# Substitutions in a minibinder against a bacterial Pleckstrin homology domain-containing protein

The target is a bacterial Pleckstrin homology domain-containing protein from the Terrabacteria group.

Target sequence: MAYIKFKELSKYFDFKLQVKPEELPSYVEEYVEDCEEILIGYKNSKDYVVFTDKKMILFDRDTLAVYYKKIHIFPYRSISSSAINFKPGKVELLFSFDSGYQLHINFVDMNHEKKEVIKQVYKMMMKTTI

Starting binder sequence: EKVKGYDYLAELSKKYGVAFHLVVEGEGPELDFGSEDDATLKIIILDPKKDSYEEAVLKVKMAPLKDYKNFTEILSDAIDLAEKYLEERSQ

Modelled complex:
Amino acid sequence: MAYIKFKELSKYFDFKLQVKPEELPSYVEEYVEDCEEILIGYKNSKDYVVFTDKKMILFDRDTLAVYYKKIHIFPYRSISSSAINFKPGKVELLFSFDSGYQLHINFVDMNHEKKEVIKQVYKMMMKTTI
Amino acid sequence: EKVKGYDYLAELSKKYGVAFHLVVEGEGPELDFGSEDDATLKIIILDPKKDSYEEAVLKVKMAPLKDYKNFTEILSDAIDLAEKYLEERSQ
């Protein structure tokens, strides 16, 4: 039986813009280990998701309280199950973590080349979880 | 001293039968994540047998990281706190 212990972390995110590692905000490096490589990021109007060789970092700003900031750190080792779904112009990633956290991430406005990038990131994530 | 990372957390998870979630929380007047805001690195400890979570909490200043060389050291100290908490809890 699937168990969602903390439903406030069952979130949906839409990301449109692919962001190269060098184009990410300088604060992203503060959450990355010395031997850890930033692979790529994605953004919308206020949030970022960043994929490294070891973890996914989700920079989540509260829209109602601009002073509140949350940065979720999801080591790939904590993924218990996942799915990737390719649709016209879109890629969906679904994750369940061993803690019971669940994420649904939509990448929108994705052409073939951008979908291929997400596919390669996903393959790397799955190789690391094993 | 030995630096602890995600592999060590996985070992703790197996040893104590719990799961971990890592979150950095900050509050401040700046709109970005890299200001001089006070921040809290939490290792949330999730026990499948409980209806609430527990926290090992390390307060840091995220920018500048004056007390730490890098995120690796911050993470390692937070893991030490989580381990100490789990050891005391198990008594």

All structures and effects described here are computed, and none is measured experimentally.

## Trial 1: L22E + L46Y

In the binder's first strand, L22 pairs backbones with target I73 and packs against it. L46, in the second strand, touches target S99. Predicted binding is much weaker than for the starting design, and no reliable complex emerges. A charge beside the hydrophobic I73 may be costly, although the bulkier tyrosine could also contribute.

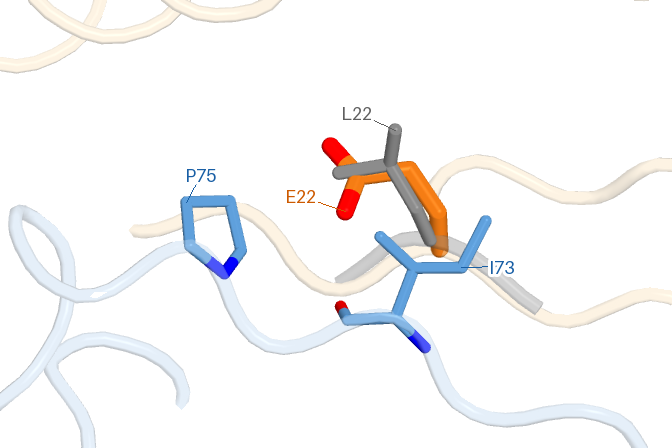
L22E near target I73 and P75, with the old side chain gray, the new one orange and target residues blue. Dashes in these pictures mark polar contacts in a single prediction; the description keeps to bonds found in a majority of the models.

## Trial 2: S35P + L75A

Binder loop residue S35 has no lasting target contact, and L75, in the third helix, grazes target E33. Computed binding goes down sharply, leaving the pose uncertain. Proline may restrict the loop, or alanine may loosen the helix packing.

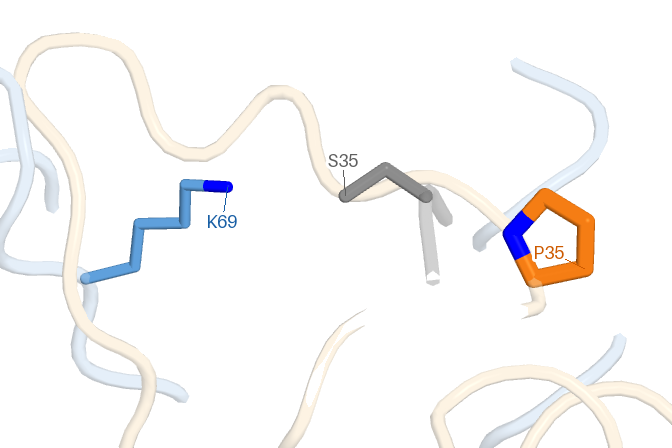
S35P near target K69, with the variant overlaid on the earlier pose.

## Trial 3: L22E + E54K

Binder L22 again starts against target I73, while E54, in the second helix, makes no stable target contact. The variant is predicted to bind worse and cannot be placed reliably. Since both L22E variants lose ground, I73 probably favors a nonpolar neighbor.

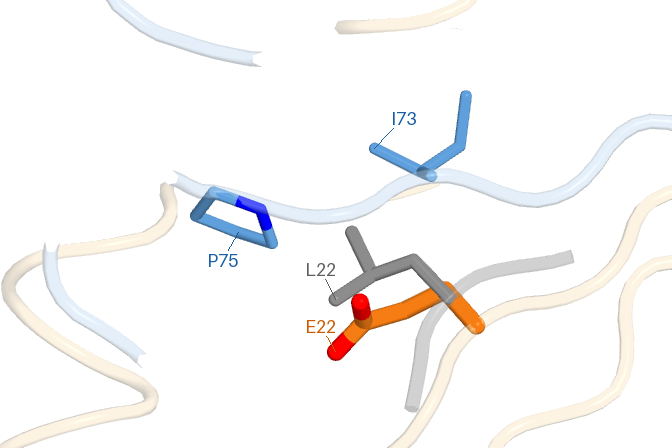
L22E beside target I73 and P75.

## Trial 4: H21Y + E27Y

Both positions lie in the binder's first strand. H21 hydrogen-bonds to target H72 and packs against H72, F74 and Y101, while E27 touches target Y67. Predicted affinity increases, and this becomes the best design so far. Y21 retains the hydrogen bond and the F74 and Y101 contacts, and binder Y27 reaches target Y68 as well as Y67. Added aromatic packing is a plausible cause, though neither substitution is tested alone.

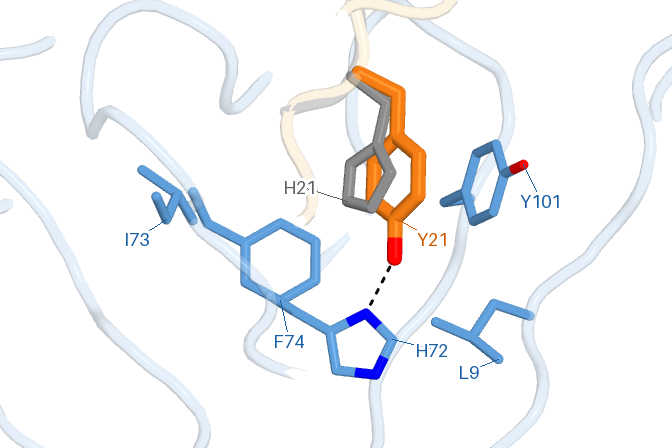
H21Y among target L9, H72, F74 and Y101.

## Trial 5: Y27N + N70E

Binder Y27 rests on target Y67 and Y68, and loop residue N70 hydrogen-bonds to target D34. The modelled interface deteriorates relative to the best design so far. N27 only brushes the tyrosines, and E70 puts a negative charge near D34. Lost packing and repulsion could each be responsible.

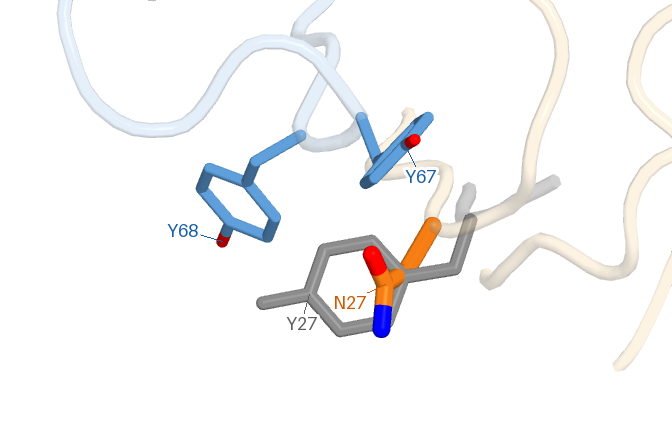
Y27N beside target Y67 and Y68.

## Trial 6: G28A + F71V

Binder loop residue G28 forms a backbone hydrogen bond with target Y67. F71, in the third helix, packs against target Y31, V32 and I73. Predicted affinity decreases greatly, with no dependable pose. Valine is probably too small for this hydrophobic patch, and alanine may disfavor a backbone shape that glycine allows.

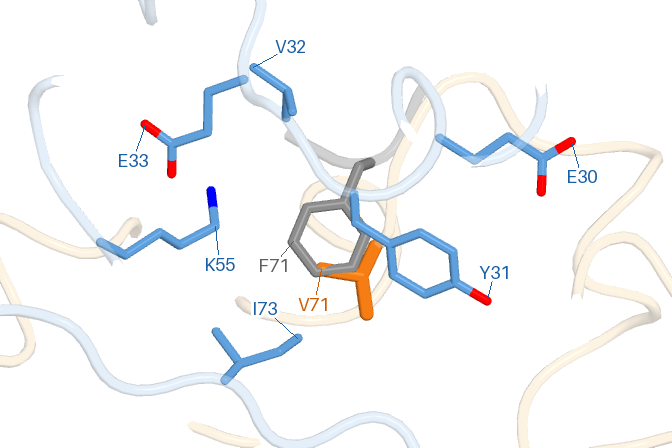
F71V near target Y31, V32 and I73.

## Trial 7: E30D + F71L

The backbone of binder loop residue E30 hydrogen-bonds to target K69, and F71 covers target Y31, V32 and I73. This pair is predicted to bind far worse. D30 hardly reaches K69, and L71 keeps only Y31. Together with trial 6, this suggests that the patch needs a large ring, although each trial includes another substitution.

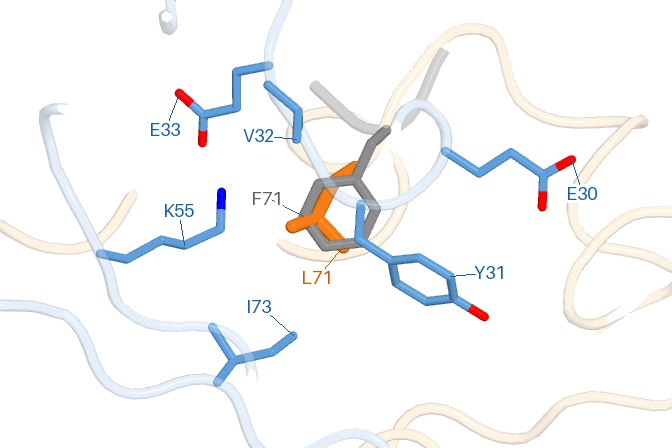
F71L near target Y31, V32 and I73.

## Trial 8: E25K + D37L

Binder strand residue E25 hydrogen-bonds to target Y68 and packs against Y68 and K70. Loop residue D37 forms a salt bridge with target K69. Computed binding goes down steeply, and the binder has no reliable placement. Removing both acids and adding a lysine probably suits the target's adjacent lysines poorly.

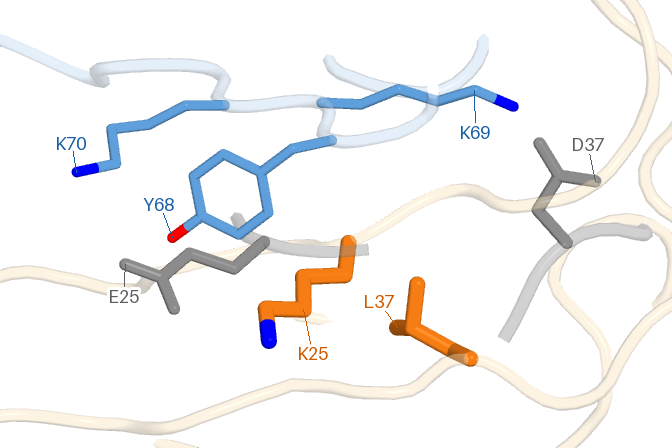
E25K + D37L near target Y68, K69 and K70, with the variant overlaid on the earlier pose.

## Trial 9: A19K + T72N

Binder strand residue A19 touches target D98 and S99. T72, in the third helix, packs against target E33 and hydrogen-bonds to the backbone of D34. Predicted binding is weaker. K19 touches only D98, without a salt bridge, and N72 loses the hydrogen bond. Binder F33 also loses contacts with target Y31 and F59, so the cost may extend beyond the substituted sites.

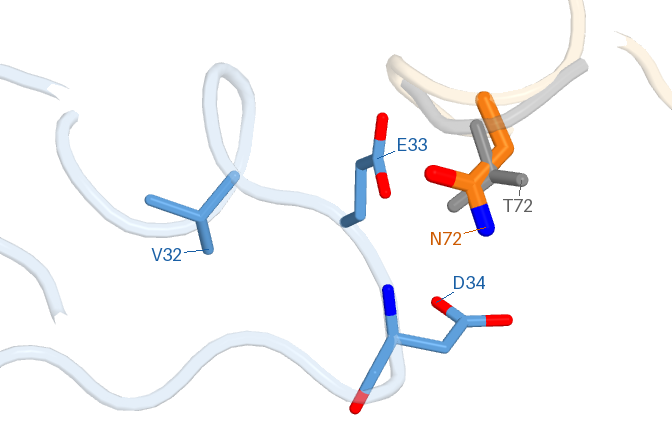
T72N beside target V32, E33 and D34.

## Trial 10: V24L + N70R

Binder strand residue V24 packs against target Y31 and I71 and pairs with the I71 backbone, while N70 hydrogen-bonds to target D34. Computed binding goes down. L24 keeps the same partners and R70 gains a salt bridge with D34, so local contacts do not explain the result. Leucine may fit the strand less well than the beta-branched valine.

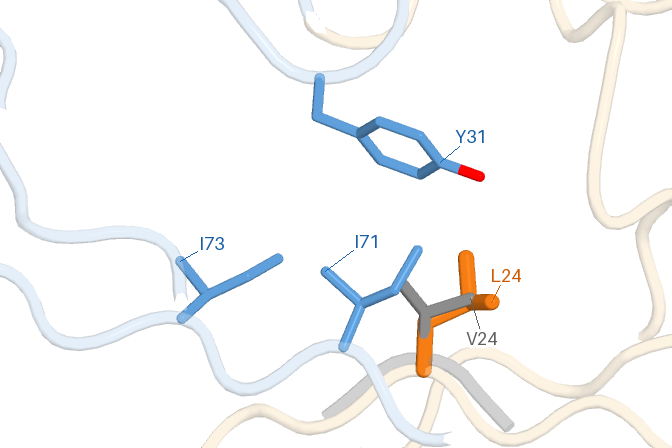
V24L near target Y31, I71 and I73.

## Trial 11: Y21G + E55F

Binder Y21 hydrogen-bonds to target H72 and lies against F74 and Y101. E55, in the second helix, has no persistent target contact. Predicted affinity decreases. G21 merely grazes target S99, and F55 finds no partner. Losing the ring and its hydrogen bond is the likeliest cause.

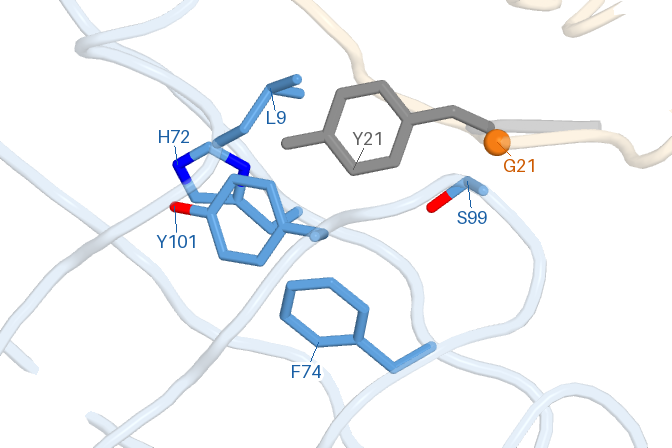
Y21G near target H72, F74, S99 and Y101.

## Trial 12: Y21H + D32S

Binder Y21 contacts target H72, F74 and Y101. Loop residue D32 touches target Y27, and its backbone hydrogen-bonds to target K69. Predicted binding is essentially unchanged, and the best design so far is retained. H21 keeps the same partners, while S32 switches to a hydrogen bond with target E30. Either ring appears adequate at position 21, hinting that E27Y mattered more in trial 4.

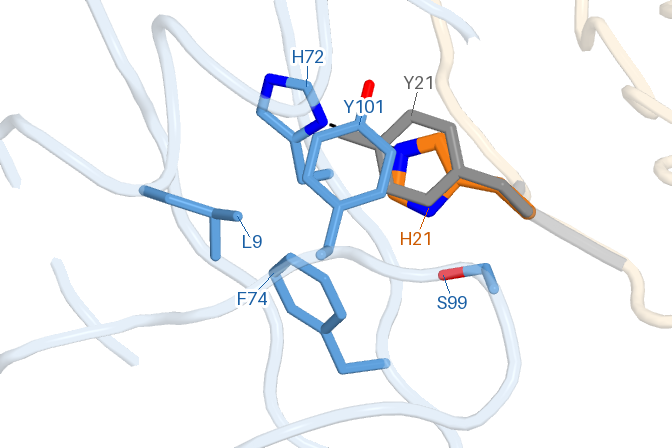
Y21H near target H72, F74 and Y101.

## Trial 13: V24Y + F33H

Binder V24 sits against target Y31 and I71. Loop residue F33 packs against target Y27, F59, K69 and I71, with a backbone hydrogen bond to Y31. Predicted binding is far weaker, and the pose becomes uncertain. Tyrosine may crowd the valine's site, and histidine may be too polar for the largely hydrophobic surroundings of F33.

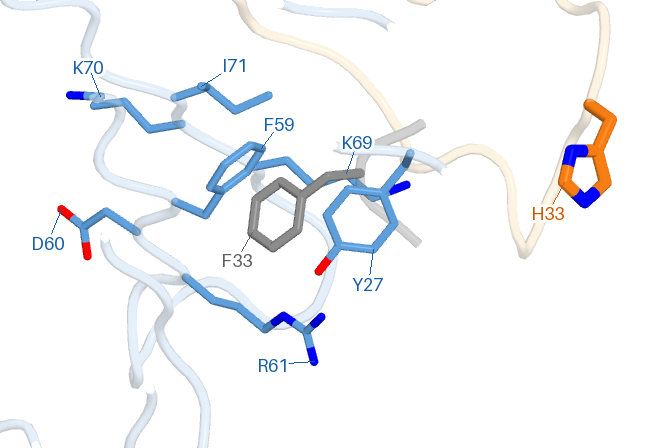
F33H among target Y27, F59, K69 and I71, with the variant overlaid on the earlier pose.

## Trial 14: G5S + P29K

In the binder's loops, G5 lightly touches target E33 and P29 packs against target Y67. The modelled interface improves, making this the best design so far. S5 hydrogen-bonds to E33, whereas K29 has little contact with Y67. The new hydroxyl is a likely contributor, but a change in loop geometry without proline could also help.

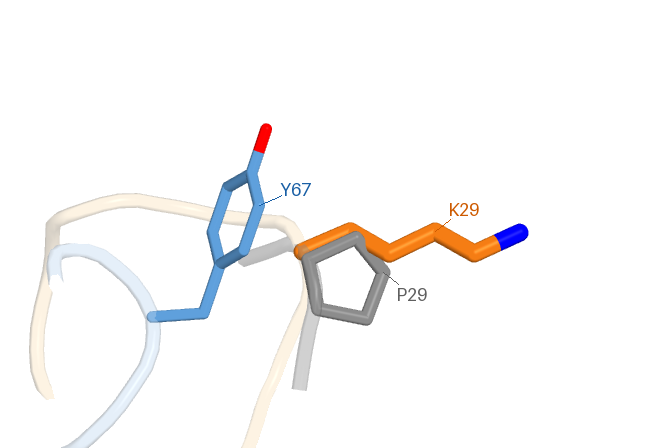
P29K beside target Y67.

## Trial 15: V24W + E54W

Binder V24 contacts target Y31 and I71, and helical E54 has no regular target partner. The variant is predicted to bind much worse. W24 preserves the packing and backbone pairing, and W54 stays off the interface, so the contacts offer no explanation. All the larger residues tried at position 24 accompany losses, suggesting limited room.

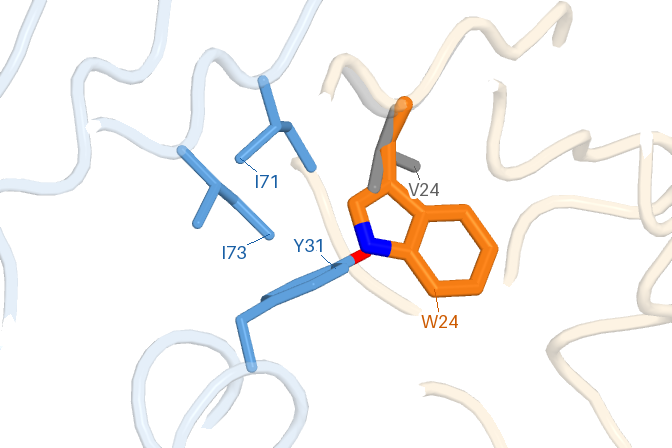
V24W near target Y31, I71 and I73.

## Trial 16: S5T + E25W

Binder S5 hydrogen-bonds to target E33, while E25 hydrogen-bonds to and packs against target Y68. Predicted affinity decreases markedly. T5 scarcely touches E33, and W25 leaves Y68 to rest on target K70. The lost hydrogen bonds probably outweigh that packing.

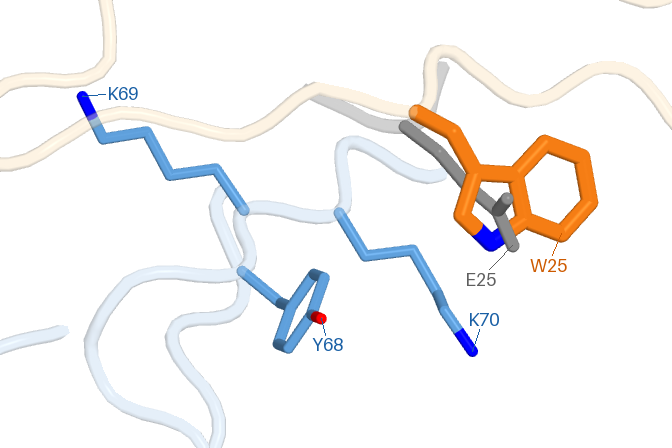
E25W near target Y68, K69 and K70.

## Trial 17: K50I + L81Q

Binder loop residue K50 brushes target Y3, and L81, in the third helix, makes no steady contact with the target. Computed binding goes up, and the variant becomes the best design so far. The backbones of binder I50 and P48 hydrogen-bond to target K5, while Q81 remains off the interface. Binder Y53 and Y21 gain packing on target E8 and L9, respectively, though binder N70 loses its bond to target D34. A closer fit to the target's N-terminal segment may explain the gain.

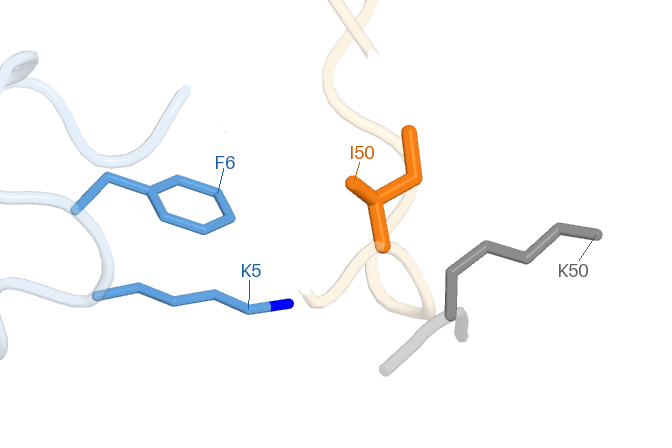
K50I near target K5 and F6, with the old binder overlaid on the new pose.

## Trial 18: A39G + V60I

Neither binder A39, in the second strand, nor loop residue V60 makes sustained contact with the target. Predicted binding is weaker. The new residues also lack such contacts, so any effect is presumably indirect, perhaps through glycine destabilizing the strand.

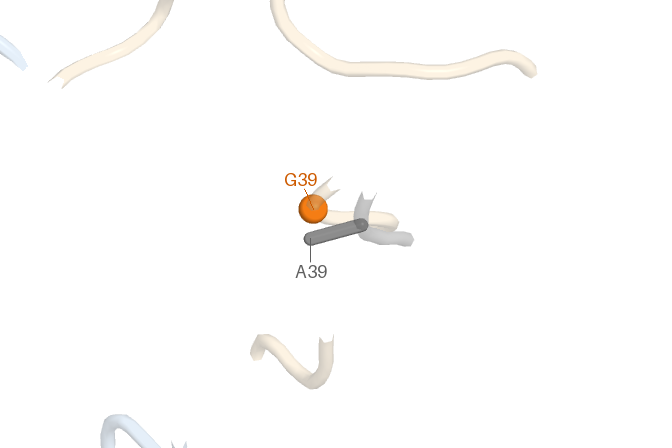
A39G, with no target residue close enough to be drawn.

## Trial 19: L41F + Y68F

Binder L41, in the second strand, and binder loop residue Y68 have no consistent target contacts. The modelled interface deteriorates substantially. F41 just reaches target I73, and F68 grazes target E30 and Y31. Meanwhile, binder P48 and Y53 lose their contacts with target K5, E8 and L9, suggesting that altered internal packing shifts the binder.

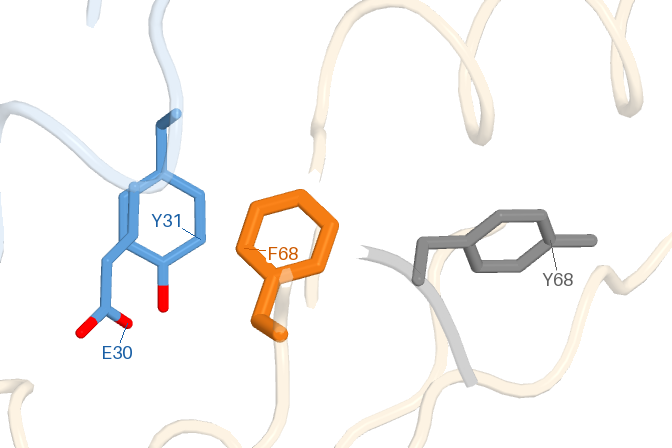
Y68F near target E30 and Y31, with the old binder overlaid on the new pose.

## Final design

The best design overall comes from trial 17 and carries G5S + H21Y + E27Y + P29K + K50I + L81Q. It is predicted to bind far better than the starting design, with a confidently modelled interface.

Final binder sequence: EKVKSYDYLAELSKKYGVAFYLVVEGYGKELDFGSEDDATLKIIILDPKIDSYEEAVLKVKMAPLKDYKNFTEILSDAIDQAEKYLEERSQ

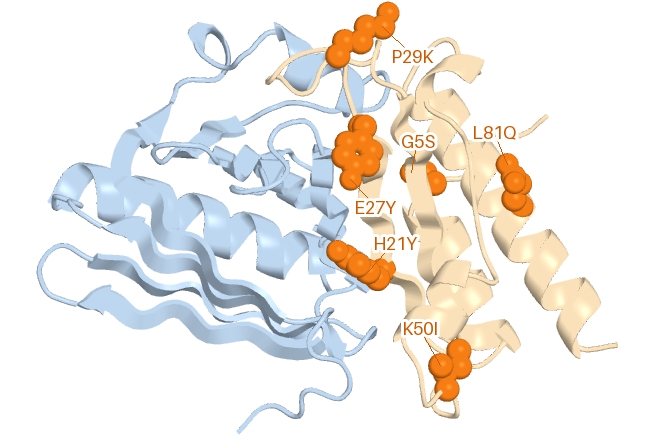
The final complex, with the target pale blue, the binder pale orange and side chains that differ from the start as orange spheres.

## What the predictions favor

Because substitutions were paired, preferences at single positions remain inferences. The predictions favor a binder whose residues 22, 24, 26 and 28 pair backbones with target I73, I71, K69 and Y67. Along this stretch, they favor tyrosine or histidine at 21, leucine at 22, a compact valine at 24 and tyrosine at 27. Phenylalanines at binder positions 33 and 71 cover the hydrophobic surface around target Y31, F59, I71 and I73.

Polar contacts surround this core. The favored binder keeps acids at 25 and 37 near target K70 and K69, serine at 5 for target E33, and threonine at 72 for the target D34 backbone. Its loop at 48–50 lies against target K5. Binder Y6 and D7 engage target K55 and R77 but were not varied.

The predictions argue against charge at binder position 22, extra bulk at 24, smaller side chains at 33 or 71, and an acid facing target D34. Positions away from the interface also need care, since changes there can lower predicted binding.